# Designing a minibinder for an Owenia fusiformis chitin-binding protein

The target is a chitin-binding type-2 domain-containing protein from Owenia fusiformis.

Target sequence: MMKYKIAIFAISCFMLCGVSAQYQNCTGREDGIYKQLSCTRYVECIDEVETISNCAQGEVFDIIDRRCEPSRKVSPPCGDKMNCTGLANDRYPYYDRNCTWYYTCRNEKMIGIAQECVPGAVFDYDRQACTYASDVCPPCGTGDGFVVNPCTTDSPQYKVKAKIDKMTPQNALPFGKTEN

Starting binder sequence: MTPERALMYLMFAVDDFMGFAAYYMKMKKEADEGGASDEELKELKDMLEALEKDVEKNGKDLEKLMEAIKKQ

Structure prediction before any mutation:
Amino acid sequence: MMKYKIAIFAISCFMLCGVSAQYQNCTGREDGIYKQLSCTRYVECIDEVETISNCAQGEVFDIIDRRCEPSRKVSPPCGDKMNCTGLANDRYPYYDRNCTWYYTCRNEKMIGIAQECVPGAVFDYDRQACTYASDVCPPCGTGDGFVVNPCTTDSPQYKVKAKIDKMTPQNALPFGKTEN
Amino acid sequence: MTPERALMYLMFAVDDFMGFAAYYMKMKKEADEGGASDEELKELKDMLEALEKDVEKNGKDLEKLMEAIKKQ
């Protein structure tokens, strides 16, 4: 006969954790926002009561400013505003969207909105334009078409990706990839 | 680069310009109704001008390619 004291203990710990999850998540907490559920939904505590709120159509939640904002004003992954600090005046691929979008930096500030390439194209940093993926070097493209420069680690697009990755924590997305 | 590819890349540049021009016109209308600031509109206009220059560049690249083909 298999002894299941370990299984009973594990079930009891799970049930006790479930009972503890019945406490009010806002109990003993000040009013404020404690969790972002998605790009358009968040949790706040109001008088120790958990409240789930939704952004209006076309807005996403900005945890930094603690309000819903138009997508162009909110940083990735939820918004289209990119960090241009330390970047030259150029256009840059949106690596978290597989380079199918790009943004423009000027004087370390994102100008305008993120632009989406037509289907089948990715943004080529070397050409500064949306380009068929076969004509773009890795990582954004496949590099087996009419590439502008040899696909080497010395190429500008590789150096640019390395710089942007240092500015943005990898795999630290609070809610995974964007829903859009 | 083939002429067909160069034509498609001109069309990609036009698509980018037209998409952003539509956005600019929306923001300009909102500013007339008290929405976007003058500084924000100036930045958008500057980007429209940059996208217009991209269209011109791709058009010139296509012209050069077609001229080279005619001389062969």
């Amino acid at each position: 006969m298999m002894k299941y004291k370990i299984a009973i203990f594990a079930i009891s710990c799970f049930m006790l954790c479930g009972v503890s999850a019945q406490y009010q998540n806002c109990t003993g907490r000040e009013d404020g926002i404690y969790k972002q559920l998605s790009c358009t939904r968040y949790v706040e505590c109001i008088d120790e009561v958990e409240t789930i709120s939704n952004c209006a159509q076309g807005e996403v939640f900005d945890i930094i400013d603690r309000r819903c904002e138009p997508s162009r004003k909110v940083s990735p992954p939820c918004g289209d505003k990119m960090n241009c600090t330390g970047l030259a005046n150029d256009r840059y691929p949106y690596y978290d969207r597989n380079c199918t979008w790009y943004y423009t930096c000027r004087n370390e500030k994102m100008i305008g909105i993120a632009q989406e390439c037509v289907p089948g194209a990715v943004f080529d940093y070397d050409r500064q334009a949306c380009t068929y993926a076969s004509d773009v070097c890795p990582p954004c493209g496949t590099g087996d078409g009419f590439v502008v420069n040899p696909c080497t680690t010395d190429s500008p697009q590789y150096k640019v990706k390395a710089k942007i990755d240092k500015m943005t924590p990898q795999n630290a997305l609070p809610f995974g990839k964007t829903e859009n | 680069m083939t002429p067909e590819r160069a034509l498609m890349y001109l069309m990609f540049a036009v698509d980018d310009f037209m998409g952003f021009a539509a956005y600019y016109m929306k923001m300009k209308k909102e500013a007339d109704e008290g929405g976007a600031s003058d500084e924000e509109l100036k930045e958008l206009k500057d980007m429209l001008e940059a996208l217009e220059k991209d269209v011109e560049k791709n058009g010139k690249d296509l012209e050069k390619l077609m001229e080279a083909i005619k001389k062969q």

Every structure and every change in binding described here comes from computation, not measurement.

## The middle of the interface

What happens when the starting binder takes D15->N and Y23->R in helix 1 and A50->M in helix 2?

Prediction: The variant scores above the start and becomes the running best. N15 keeps the packing on target V118. R23 still lies against target I113 but loses the tyrosine's hydrogen bond and packing with target R72. M50 reaches target R91 and T104, while binder M47 moves from T104 to target Q115. The added packing may help, but the mutations share the credit.

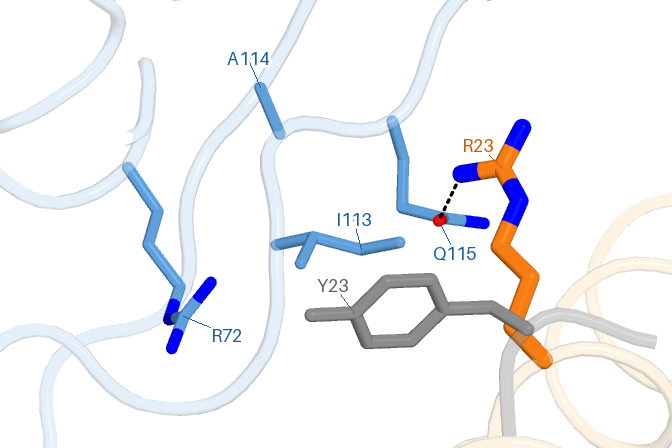
Y23->R near target R72, I113 and Q115, with the old side chain gray, the new one orange and target residues blue. Dashes in these pictures mark polar contacts in a single prediction; some don't hold up in repeat predictions, and the text doesn't count them.

How do D16->N, M18->Q and M47->E fare together?

Prediction: This variant is far less likely to bind, by the model, and has no reliable pose. Previously, binder D16 hydrogen-bonded to target Y102, M47 rested on target Q115, and M18 made no steady target contact. Replacing methionines with polar residues could disturb the binder's fold or its interface, but the cause is unresolved.

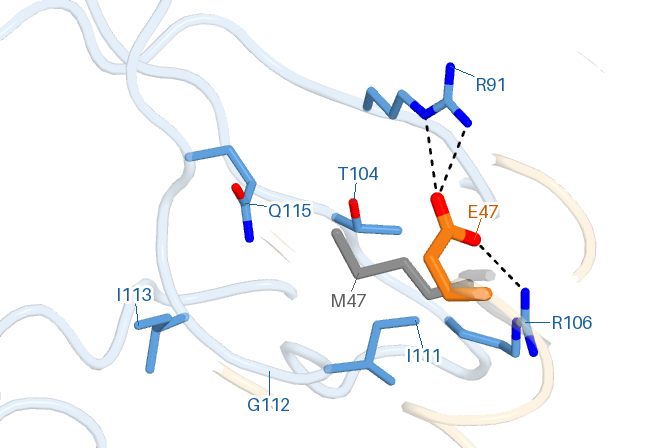
M47->E with target R91, T104, R106 and Q115.

What if M47->E comes with R23->A and D46->Y instead?

Prediction: The calculation favors the trio, and all three carry forward. E47 trades target Q115 for a salt bridge with target R91 and packing on T104, both residues that binder M50 stops packing against. Y46 packs on target R106 where aspartate formed a salt bridge, and A23 still reaches target I113. An acid plausibly suits this arginine-rich patch, and M47->E alone seems unlikely to explain the previous loss.

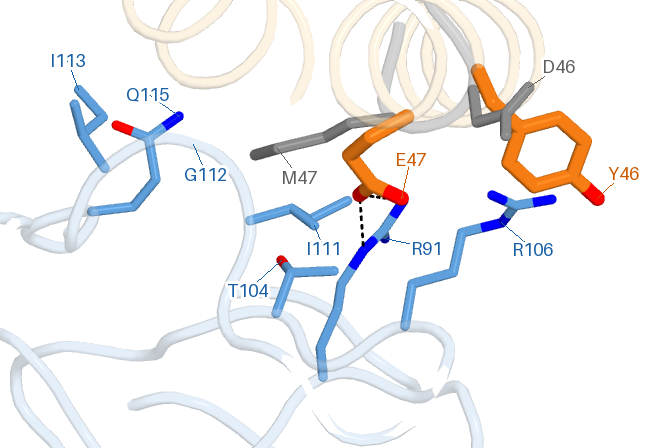
M47->E and D46->Y with target R91, T104 and R106.

## The start of helix 1 and the flanking contacts

Where do R5->T, M8->P and D54->N leave the design?

Prediction: The variant scores below the running best. Binder R5 had packed on target Y132, hydrogen-bonded to S134 and paired with D135; threonine keeps none of this. P8 loses the methionine's packing on Y132 and may distort the helix, while N54, in helix 2, gives up a salt bridge with target R91. The pose shifts, and binder Y9 loses its contacts with target T131, Y132 and D135.

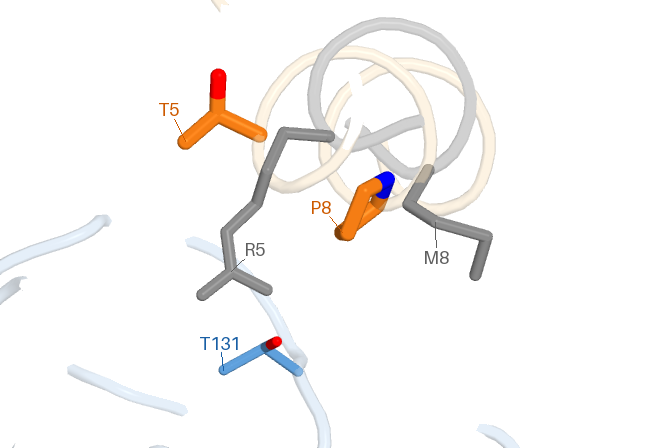
R5->T and M8->P near target T131, with the old binder laid onto the new pose.

What follows from R5->Q, F12->I and E43->D?

Prediction: A large loss is predicted, and the model cannot place the binder with confidence. The mutations remove R5's charge beside target D135, take away the F12 ring that lay on target V118, A121, C130 and Y132, and shorten the side chain that packed on target I111. Any of these could contribute.

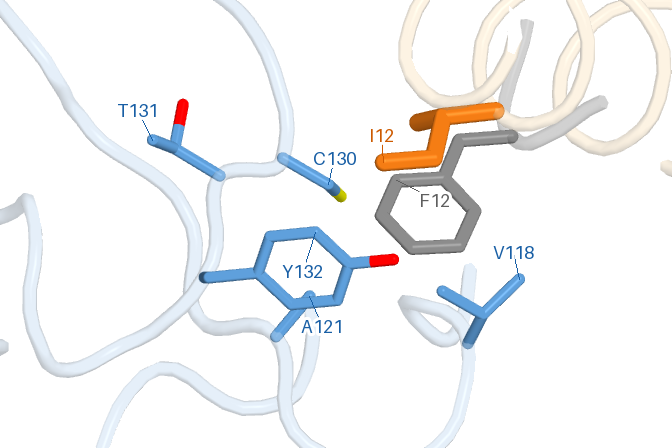
F12->I with target V118, A121, C130 and Y132.

Does M50->A matter on its own?

Prediction: The mutation is disfavored by the calculation, so M50 stays. Both side chains only graze target R91, and binder E43 even gains a salt bridge with target R106. The contacts do not explain this result.

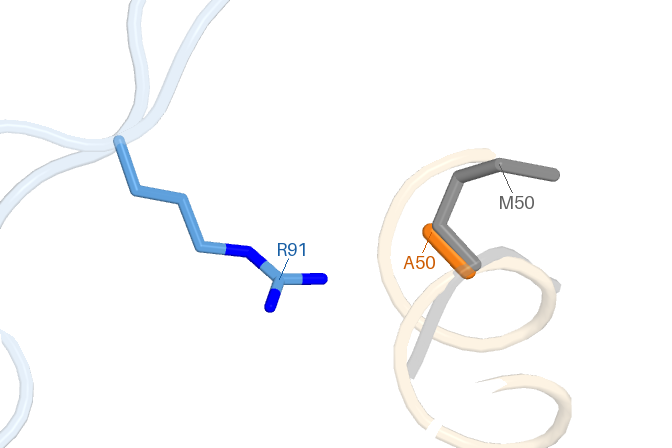
M50->A beside target R91.

How does helix 1 respond to R5->A, A23->G and E30->H?

Prediction: The combination is predicted to be severely damaging. A5 loses the arginine's contacts with target Y132, S134 and D135, H30 loses a salt bridge with target R72, and G23 hardly reaches target I113. Binder F20 gains packing on target G112, but the lost charge pairs and glycine's tendency to loosen helices probably outweigh it.

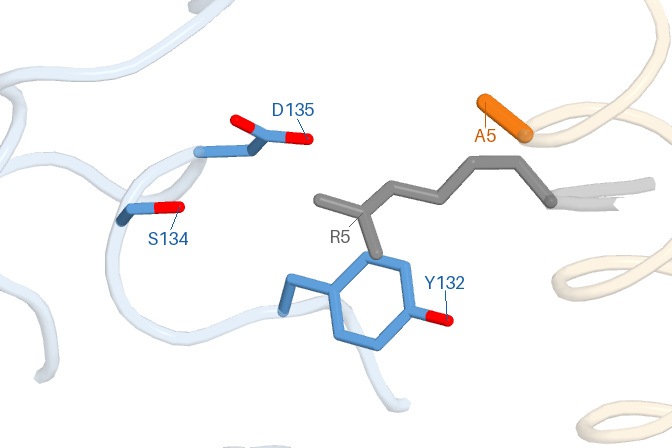
R5->A with target Y132, S134 and D135.

## The aromatic face of helix 1

What is the effect of F12->A, N15->Y and E47->D?

Prediction: The variant scores far below the running best. A12 keeps only target C130 from the phenylalanine's contacts, and the shorter D47 loses target R91 and T104. Y15 packs on target C117 and V118, but the pose shifts, parting binder Y9 from target Y132 and binder Y46 from target R106. Lost bulk and reach are likely causes.

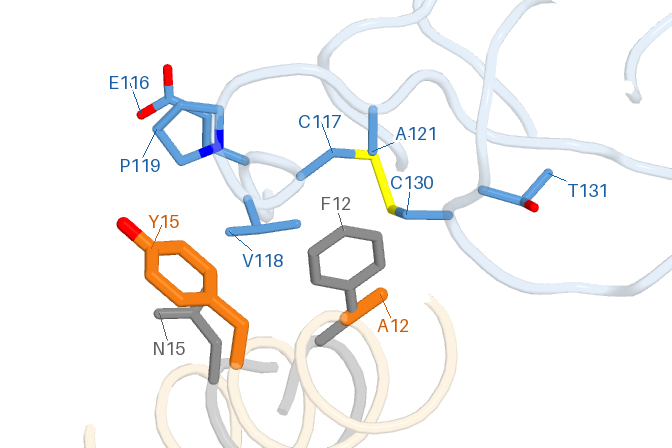
F12->A and N15->Y with target C117, V118, A121 and C130.

How does the smaller ring of Y9->H compare?

Prediction: The binder becomes much less likely to bind, by the model. Tyrosine packs on target R127, T131 and Y132 and hydrogen-bonds to D135 and the Y132 backbone. Histidine packs on and hydrogen-bonds to R127 alone, apparently too short to reach the rest.

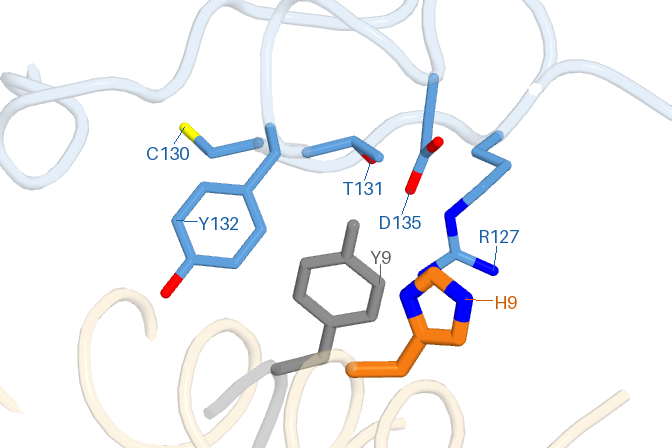
Y9->H with target R127, T131, Y132 and D135.

What about Y9->S, which offers a hydroxyl without a ring?

Prediction: This is also a large predicted loss. S9 makes no steady target contact, and binder F12 comes away from target Y132, although binder N15 gains a hydrogen bond to the target E116 backbone. Both replacements suggest that position 9 needs a large ring holding its hydroxyl well out from the helix.

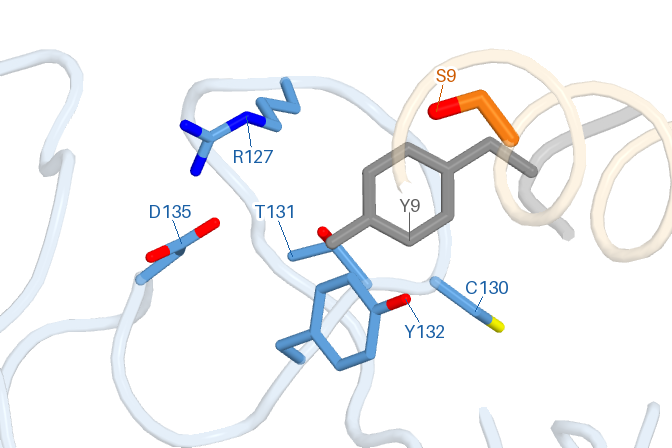
Y9->S with target R127, T131, Y132 and D135.

What does A23->Y, a return to the starting residue, do?

Prediction: It is predicted to be advantageous and joins the running best. Tyrosine covers target G112 as well as I113, and binder L44 now packs on target I111, while binder M27 leaves target R72. The original hydrogen bond to R72 does not return, so broader packing is the likelier explanation. The earlier gains may have come despite the mutations at position 23.

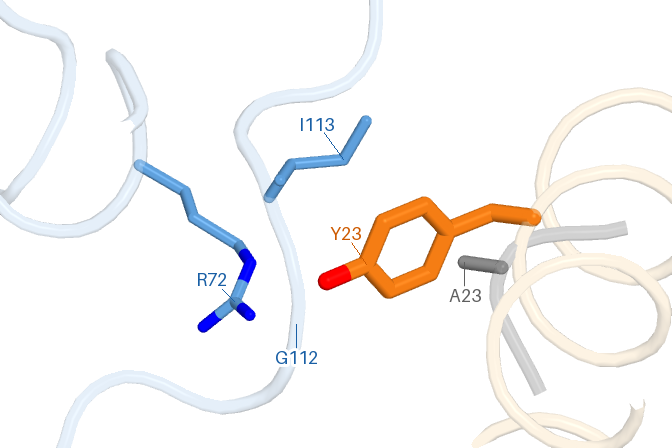
A23->Y with target R72, G112 and I113.

## Around target V118 and Y102

How do V14->I and G19->K in helix 1 fare with A36->I in the binder's loop?

Prediction: The variant scores about level with the running best and is not kept. K19 hydrogen-bonds to the target E116 backbone, where glycine only brushed target Q115. I36 just reaches target R72, and position 14 has no steady target contact before or after. New contacts need not bring a predicted gain.

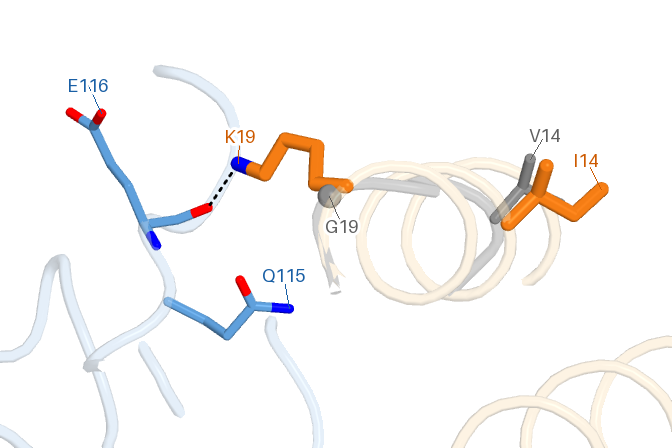
G19->K and V14->I, with target Q115 and E116.

And V14->I alone?

Prediction: The mutation is predicted to be tolerated, without benefit, so V14 remains. Neither residue steadily touches the target, and an extra carbon on a similar branched side chain presumably changes little.

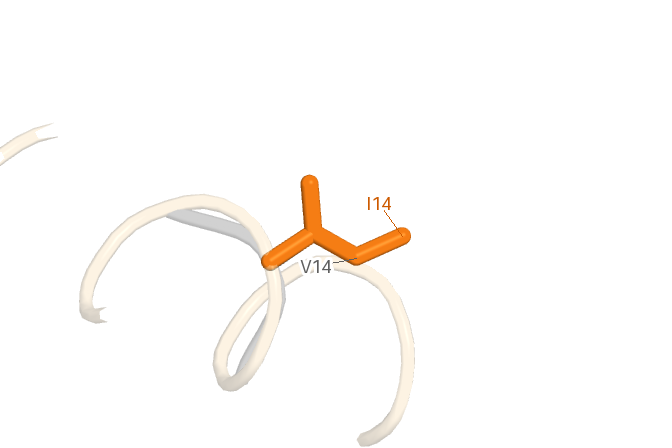
V14->I, with no target residue close enough to draw.

What happens with D16->N by itself?

Prediction: The calculation finds little difference, and D16 is retained. Asparagine still packs on target Y102 but loses the hydrogen bond to it and the backbone bond to target Q115. It bonds to the target E116 backbone instead, while binder R5 gains contacts with target S134 and F146. The charge looks dispensable here. That casts suspicion on M18->Q in the earlier trio, although it is never tested alone.

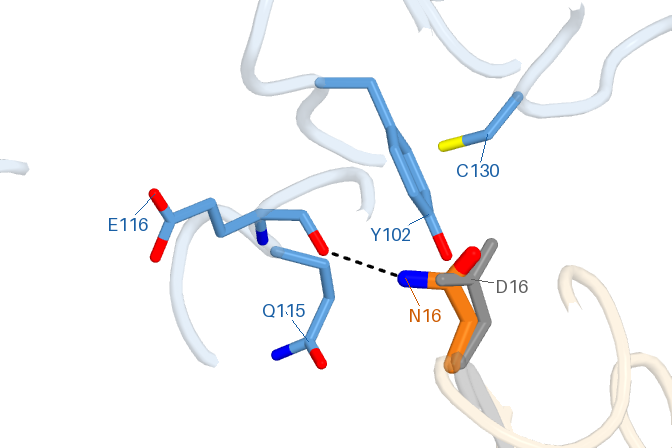
D16->N with target Y102, Q115 and E116.

How does F12->L compare with the running best?

Prediction: Leucine scores below phenylalanine. It keeps target V118, T131 and Y132 but misses A121, and binder R5 and Y9 both lose their contacts with Y132. The ring seems to fill this patch in a way that also seats its neighbors, consistent with the losses in the variants carrying isoleucine or alanine here.

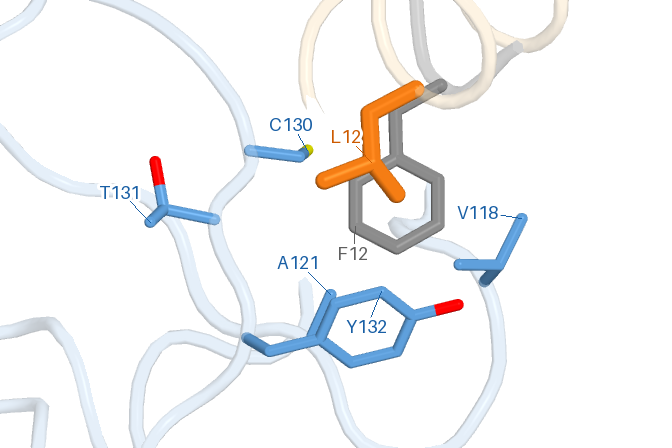
F12->L with target V118, A121, T131 and Y132.

## Helix 2 and the target's basic patch

What comes of E43->K, E47->K and L51->F?

Prediction: The calculation strongly disfavors this variant and finds no dependable pose. In the running best, E43 pairs with target K109, E47 pairs with target R91 and R106, and both pack on target I111. Lysines would probably be repelled there. L51 only skims target R91 and Y102, and the phenylalanine's effect cannot be separated out.

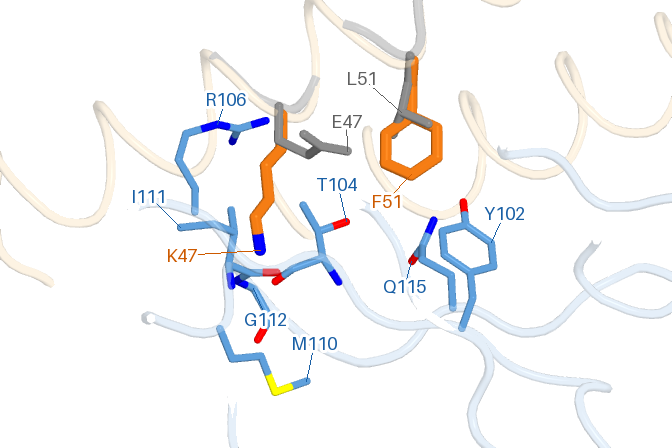
E47->K and L51->F with target Y102, T104, R106 and I111, the variant laid onto the earlier design's pose.

How do E40->D, E47->M and M50->A fare?

Prediction: The result is a predicted loss. The shorter D40 loses its salt bridge with target R72. M47 packs on target T104, I111 and G112 but cannot replace glutamate's salt bridges or its hydrogen bond to T104. Binder Y23 also loses target G112, and L44 loses target I111. A50 again only grazes target R91; since it is disfavored alone, the lost acidic contacts need not explain the whole result.

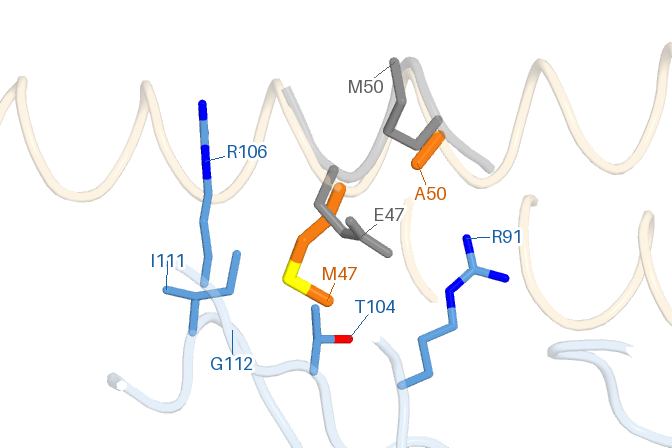
E47->M and M50->A with target R91, T104, R106 and I111.

## What the target wants from a binder

The overall best is the variant made by A23->Y. It differs from the start by D15->N, D46->Y, M47->E and A50->M, scores far above it, and has a confidently predicted interface.

Final binder sequence: MTPERALMYLMFAVNDFMGFAAYYMKMKKEADEGGASDEELKELKYELEMLEKDVEKNGKDLEKLMEAIKKQ

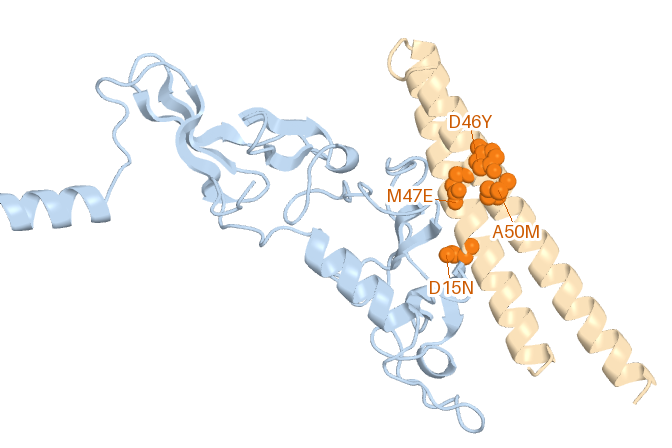
The whole final complex, target pale blue and binder pale orange, with side chains that differ from the start as orange spheres.

The predictions favor aromatic residues along binder helix 1, each supported by single mutations: Y9 for packing and hydrogen bonds around target Y132 and D135, F12 for the V118 and A121 patch, and Y23 over G112 and I113. A long positive side chain at position 5, facing target D135, also appears useful, though it is only ever changed in combination.

On helix 2, the calculation favors acids facing the target's positive residues: E40 at R72, E43 at K109, E47 between R91 and R106, and D54 at R91. This evidence comes from grouped mutations, as does that for Y46 on target R106. Methionine is favored over alanine at position 50 for unclear reasons, while position 14 tolerates isoleucine and position 16 asparagine.

The predictions argue against shrinking the aromatic residues and, less directly, against shortening, neutralizing or reversing the helix 2 acids or introducing proline or glycine into helix 1.